# Side-chain replacements in an antibody against a bAvd-like protein

The target was a bAvd-like domain-containing protein from the unclassified Parcubacteria group.

Target sequence: MLDYADLVIFQKTYDLTLRMYPVISRFPKNQRYVLGQRIENILVSMILDIVEINKERGRDRSIKMKVLSDNLDDLKVLVRLAKDLRFISIKKYAIFIEKISEIGKLLGGWQKTLI

The binder was an antibody Fv with heavy (HC) and light (LC) chains, each numbered sequentially.

Starting sequences: VH: QVQLVESGPGLVQPSQSLSITCTVSGFSLTDHRVHWVRQSPGKGLEWLGVIFPNGQADYNAAFISRLSITKDNSKSQVFFKMNSLQPNDTAVYYCDREDDEDDVMLYWGQGTLVTVSA VL: DVLMTQSPLSLPVSLGDQASISCRSSQTSQPTEPDDFLEWYLQKPGQSPKLLIYKASNRAYGVPDRFSGSGSGTDFTLKISRVEAEDLGVYYCFQSFRGSNTFGGGTKLEIK

Here is the predicted structure of the unmutated complex.
Amino acid sequence: MLDYADLVIFQKTYDLTLRMYPVISRFPKNQRYVLGQRIENILVSMILDIVEINKERGRDRSIKMKVLSDNLDDLKVLVRLAKDLRFISIKKYAIFIEKISEIGKLLGGWQKTLI
Amino acid sequence: QVQLVESGPGLVQPSQSLSITCTVSGFSLTDHRVHWVRQSPGKGLEWLGVIFPNGQADYNAAFISRLSITKDNSKSQVFFKMNSLQPNDTAVYYCDREDDEDDVMLYWGQGTLVTVSA
Amino acid sequence: DVLMTQSPLSLPVSLGDQASISCRSSQTSQPTEPDDFLEWYLQKPGQSPKLLIYKASNRAYGVPDRFSGSGSGTDFTLKISRVEAEDLGVYYCFQSFRGSNTFGGGTKLEIK
């Protein structure tokens, strides 16, 4: 069993979290407690989901991979909302969406190889 | 070329309001935040507030009761209004814009001196 | 919110000296990596502030390599390896985090 720190999906998700936290911290004060906090919670949940998936087998692993996939979808929506509200630039949005899509491809590949 | 130019009254009487206009060029106020900073002999640099692309503003807590920052995107102008000025509000007032990549205050106006007579 | 304490308030030097300026954050419930939000600015007489260092240790474009930033957590240092006449002015640290945007009180670098 690989340690979670050796998983590429973990490394990419952790890196995304490190890159997004400073950006979220600069949201308008009134919006940090709603949109900003929600995004931060999803990012932390995704990191923890990967750790738990790495420990699980069988049906429990498959269920937790679905939860991670749903969190990725939610993250895409909220990052788009942050861009549409002009809390982040179009440039930053493009970078974050590319990284989120990369994590999605890794999850898809991970699901196929761990049946 | 990114430019910011502050235009203010120069001299203000005590208890009166200060209005400064920051006129920008080389970028759109719908894409970038603009900050306000002042430099005074007694306190050096003080961050005063920021206006976001969507028109929301955040303020330094010490100034929030008397400071309003607004803008007109179509005129490329940001408006700074501060009420109840006192002599210790004498300072050079700057508007500035963040860098795109690192969100640091990179592009500064030349500043406008505001003197509050004693 | 956060207080930024600089020391010394005045730093008299001879040209060619090494200079060291300290900045301390009054941090309470801060993340473990506040250096991502720590910046250094120089204001020379009659000029607008200029960015020197961002993310605690990264030099801004065009800043000479005799300037170096270091530190983490609550304690940060700006060093100038050999002071030149063009380096004179007032140095400020600045922290921007979770809606707290605060300059330090400044350190005046001046000739003895």

The site comprised two target loops and their flanking helices, roughly Y21 to R32 and L85 to K92. Below, antibody residues carry HC or LC, and bare residue names belong to the target. All structures and binding effects were computed, not measured. Each mutant was compared with its parent, the best design up to then.

1. The first mutant combined HC L106D and LC R98K. HC L106 had no steady contact. LC R98 made a backbone hydrogen bond with S25 and a salt bridge with E40, and lay near the like-charged R32. The mutant was predicted to outperform the starting design and became the parent. HC D106 stayed clear of the target, LC K98 only grazed S25 and R32, and HC D100 shifted from K92 to S89 and K91. Reduced repulsion from R32 may have helped, though neither replacement was tested alone.

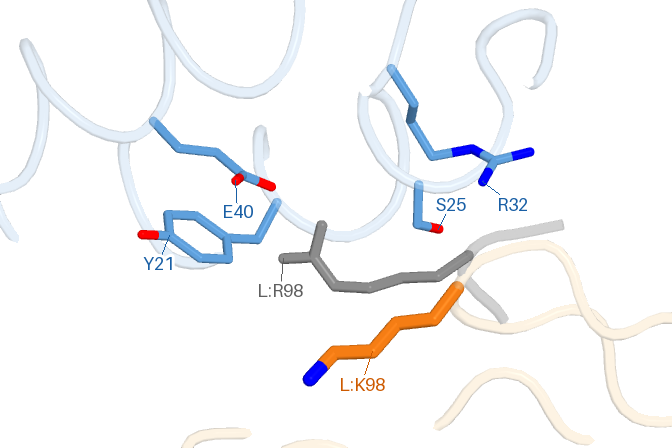
LC R98K near target Y21, S25, R32 and E40, with the old side chain gray, the new one orange and target residues blue. In every panel, a dashed line is a polar contact in that particular model; the description keeps to bonds found in a majority of the models.

2. HC F52V and HC D58E altered CDR-H2. HC F52 rested on F27 and P28, while HC D58 lay against P28 and K29, hydrogen-bonded to the K29 backbone and paired with R32. Modelled with the target, the mutant seemed a far weaker binder. No reliable pose emerged. Valine offers less surface than an aromatic ring, and glutamate may have overreached.

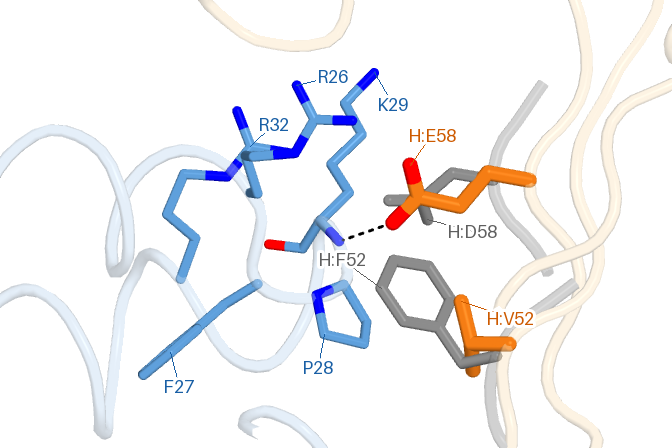
HC D58E and HC F52V with target R26 to K29 and R32.

3. HC D58V replaced the same aspartate, and LC F37V replaced a CDR-L1 ring lying on P22. The predicted interaction was greatly weakened, and the antibody could not be placed confidently. Valine can supply neither a salt bridge nor a broad face for proline, so either loss could have mattered.

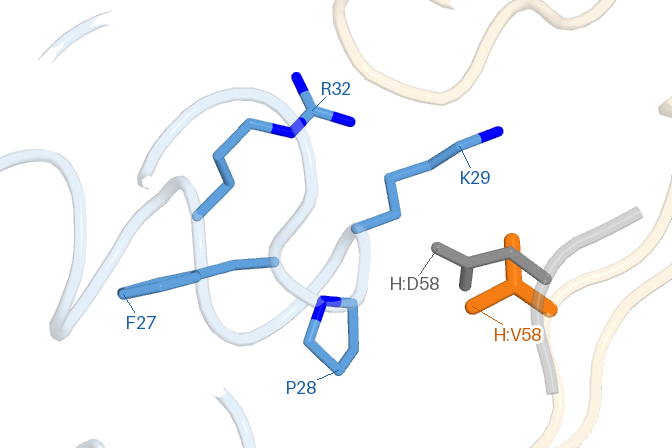
HC D58V with target F27, P28, K29 and R32.

4. HC D100K came with LC E33L. In CDR-H3, HC D100 had a backbone hydrogen bond to S89 and a salt bridge with K91, whereas LC E33 had no steady partner. The calculations suggested better binding, and both replacements were kept. HC K100 lay against S89 and hydrogen-bonded to K92 through its backbone, LC L33 made no steady contact, and HC N54 lost its bond to the L85 backbone. These contacts did not readily explain the gain.

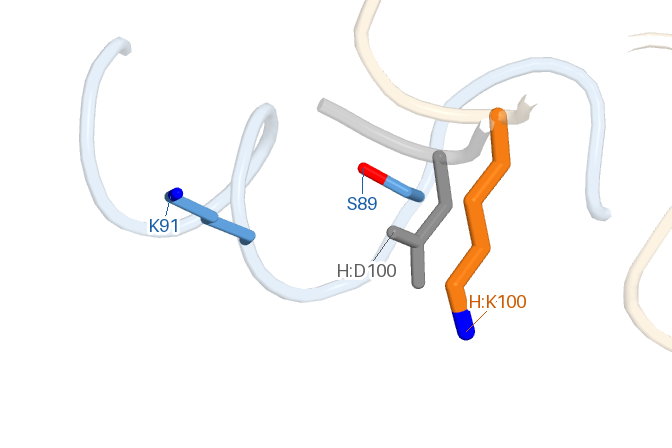
HC D100K with target S89 and K91.

5. Next came HC E101M, LC Q30E and LC F37G. HC E101 hydrogen-bonded to S89 and leaned on K91, LC F37 covered P22 and R26, and LC Q30 had no steady contact. The mutant was predicted to underperform the parent. Methionine retained only the K91 packing, and neither new LC residue engaged the target. Losing the ring and the S89 bond probably outweighed HC N54 regaining its bond to L85.

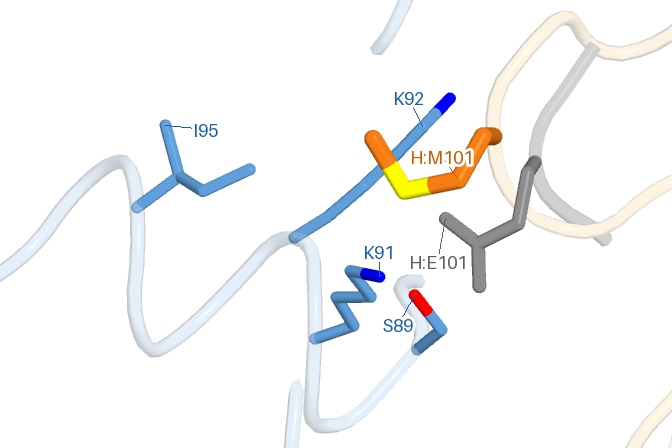
HC E101M with target S89, K91, K92 and I95.

6. HC R33G and LC K98G removed two long basic side chains. HC R33, in CDR-H1, lay against R26 and hydrogen-bonded to the R26 and F87 backbones, while the LC K98 backbone now bonded to R32. The modelled mutant appeared much weaker and had no dependable pose. Glycine could not bridge the two target loops as arginine had, and may also have loosened CDR-L3.

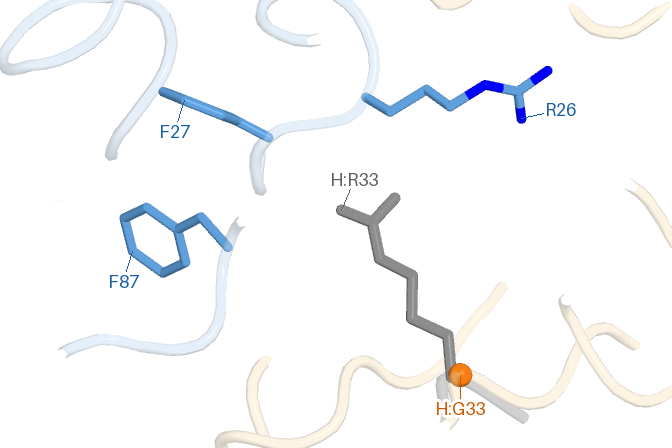
HC R33G with target R26, F27 and F87.

7. HC P53K changed a proline resting on R86, and HC E101L changed the glutamate at S89 and K91. The computed interaction was sharply weakened, with no convincing placement. Lysine may have been repelled by R86, and leucine's side chain cannot hydrogen-bond to S89.

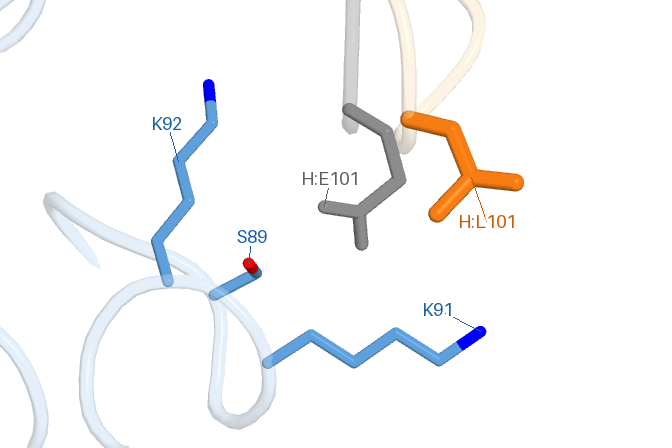
HC E101L with target S89, K91 and K92.

8. HC N54W and HC E101W replaced an asparagine that only brushed L85 and F87, and the glutamate bonded to S89. Modelling pointed to far poorer binding and gave no trustworthy pose. The bulky rings may have crowded this loop, besides removing an acid near K91 and K92.

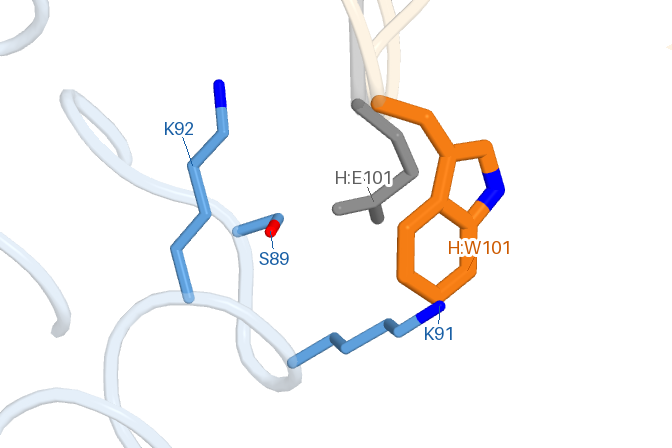
HC E101W overlaid on the parent's pose, with target S89, K91 and K92.

9. HC D58R and LC K98D reversed two charges. HC D58 contacted P28 and K29, and the LC K98 backbone bonded to R32. The mutant was predicted to fall far short of the parent, and its pose was unresolved. An arginine facing K29 and R32 was a plausible source of repulsion.

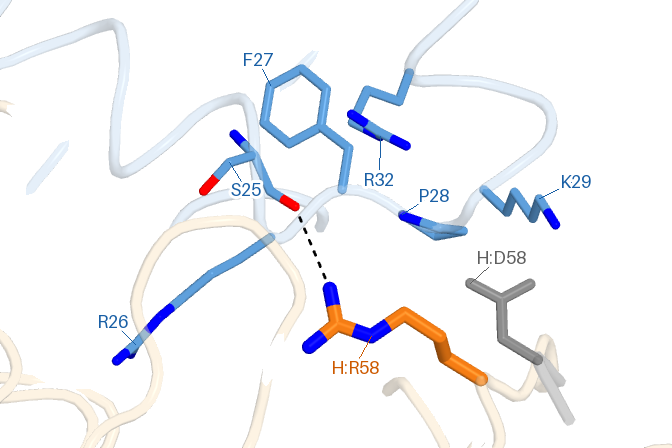
HC D58R with target S25 to K29 and R32.

10. This mutant carried HC T30S, HC F52M and LC F37W. The HC T30 backbone bonded to R86, HC F52 sat on F27 and P28, and LC F37 on P22 and R26. In the model it seemed a much weaker binder, lacking a credible pose. Although the replacements were conservative, methionine has no flat face and tryptophan needs more room, so shape may have been the problem.

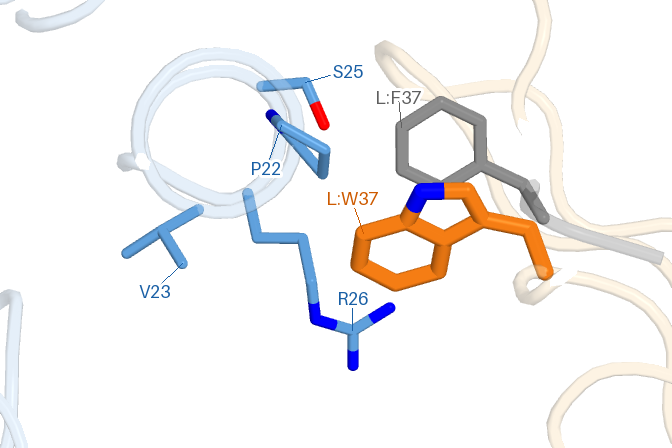
LC F37W with target P22, V23, S25 and R26.

11. HC H32F, HC P53A and HC D103F were made together. HC H32 had no steady contact, HC P53 rested on R86, and HC D103 formed salt bridges with R26 and K92. The predicted interaction was strengthened, making this the new parent. HC F103 packed against V23, R26 and K92. HC F32 made no steady contact, HC A53 only skimmed R86, and HC D31 lost its salt bridge there. Arginine and lysine have long hydrocarbon stems, and covering these along with V23 may have repaid the lost ion pairs, though the ring's contribution was not isolated.

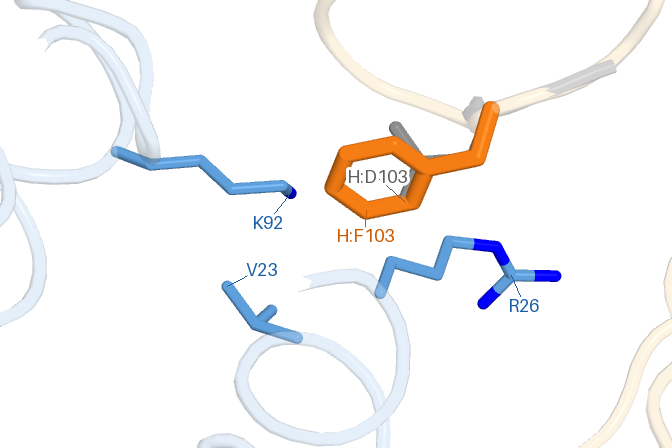
HC D103F with target V23, R26 and K92.

12. HC R33N shortened the arginine linking R26 and F87, and LC F37Q replaced the ring over P22 and R26. The calculations suggested poorer binding. HC N33 made no steady contact, and LC Q37 hydrogen-bonded to S25 and R26. R26 also gained a bond to the HC F103 backbone but lost one to LC S96. The new polar contacts apparently could not make up for the lost bridge and aromatic packing.

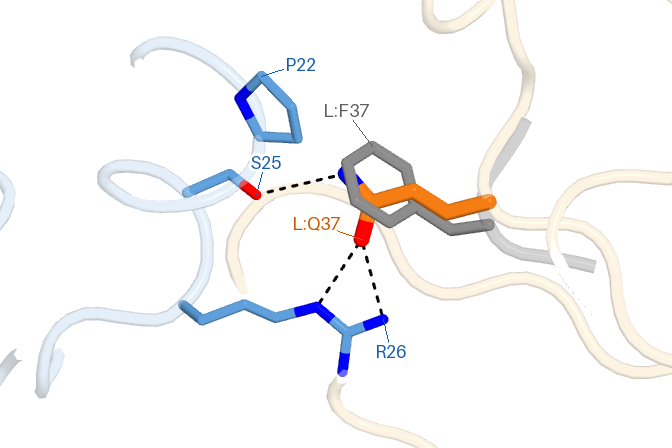
LC F37Q with target P22, S25 and R26.

13. HC A53V enlarged the residue skimming R86. HC E101Y replaced the glutamate that contacted S89 and K91 and, through its backbone, K92. The mutant was predicted to underperform the parent by a wide margin. Valine packed on R86, but tyrosine kept only K91, while HC K100 left S89 and HC F103 left K92. This suggested that the glutamate had helped hold CDR-H3 in place.

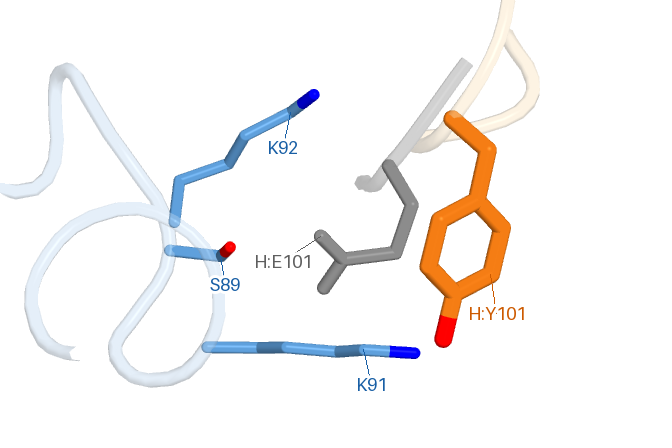
HC E101Y with target S89, K91 and K92.

14. HC D58G and LC K98A trimmed the aspartate engaging P28, K29 and R32, and the lysine whose backbone bonded to R32. The modelled mutant looked far weaker, with no settled pose. Alanine could in principle keep a backbone bond, so the missing carboxylate was the likelier cause.

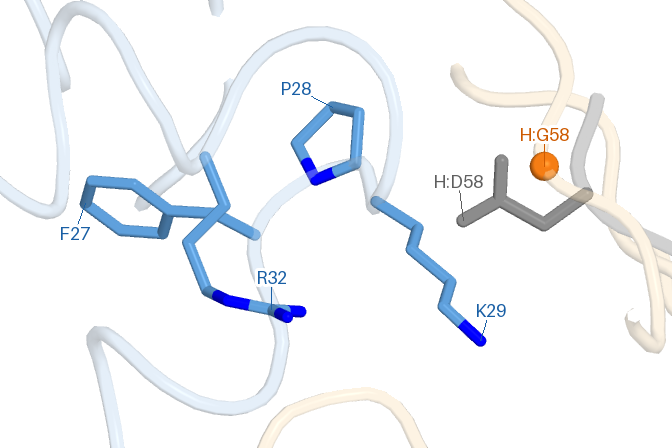
HC D58G with target F27, P28, K29 and R32.

15. HC R33E, HC F103I and LC S96F all changed neighbors of R26. HC R33 bonded to its backbone and that of F87, HC F103 lay on it beside V23 and K92, and LC S96 hydrogen-bonded to it. The computed interaction was severely weakened, and no pose was reliable. Glutamate cannot donate hydrogen bonds to backbone carbonyls, and the other replacements may have spoiled the fit around R26.

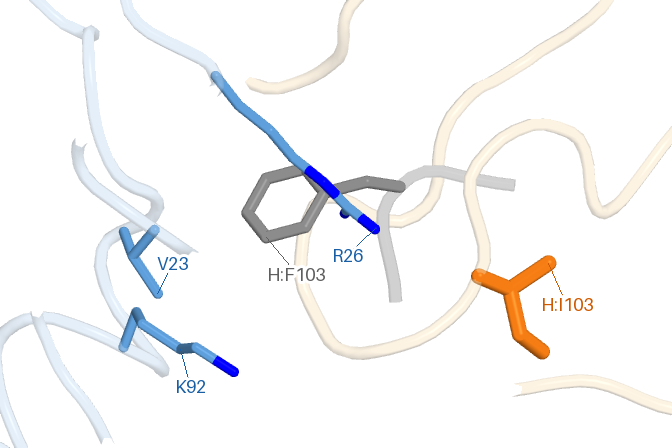
HC F103I with target V23, R26 and K92.

16. HC F103H and LC F37R replaced the rings that met R26, one also touching V23 and K92, the other P22. Modelling indicated much poorer binding. Histidine retained only R26. Arginine bonded to the P22 backbone and packed on R26, bringing like charges together. Repulsion and reduced nonpolar contact probably both contributed.

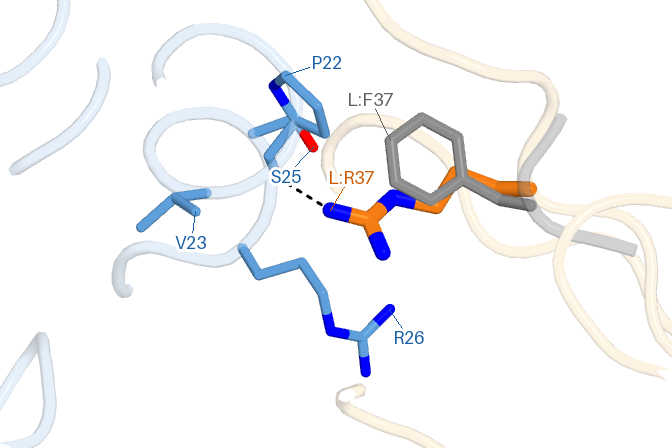
LC F37R with target P22, V23, S25 and R26.

The best design was mutant 11, predicted to bind far better than the starting antibody, with moderate confidence in its interface. It carried HC H32F, P53A, D100K, D103F and L106D, plus LC R98K and E33L, whose leucine now rested on Y21.

Final sequences: VH: QVQLVESGPGLVQPSQSLSITCTVSGFSLTDFRVHWVRQSPGKGLEWLGVIFANGQADYNAAFISRLSITKDNSKSQVFFKMNSLQPNDTAVYYCDREDKEDFVMDYWGQGTLVTVSA VL: DVLMTQSPLSLPVSLGDQASISCRSSQTSQPTLPDDFLEWYLQKPGQSPKLLIYKASNRAYGVPDRFSGSGSGTDFTLKISRVEAEDLGVYYCFQSFKGSNTFGGGTKLEIK

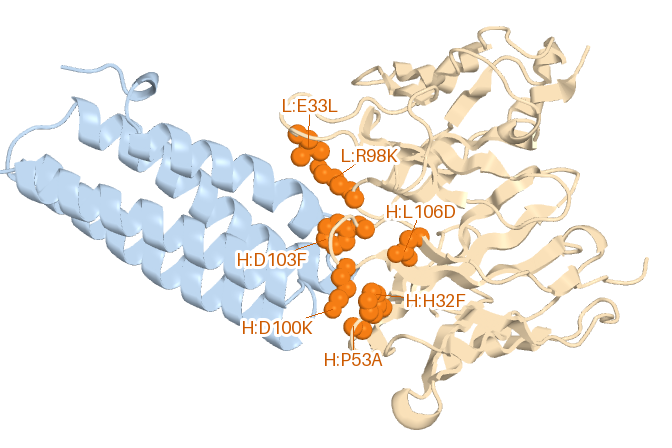
The final complex, with the target pale blue, the binder pale orange and side chains that differ from the start as orange spheres.

Because replacements always came in groups, each positional preference remains an inference. The predictions favored phenylalanine on the target's nonpolar surfaces: HC F52 on F27 and P28, LC F37 on P22 and R26, and HC F103 on V23, R26 and K92. They also favored polar groups of the right reach: HC R33 bridging the R26 and F87 backbones, HC D58 at K29 and R32, and HC E101 at S89. LC S96 at R26, LC K98 at R32, HC K100 at S89 and a small residue at HC 53 completed the preferred set. They disfavored resizing the rings or making them polar, shortening HC R33, replacing either acid, and adding positive charge directly against R26, R32 or R86. Although the site was basic, the predictions favored well-placed acids and aromatic packing over simply keeping every salt bridge.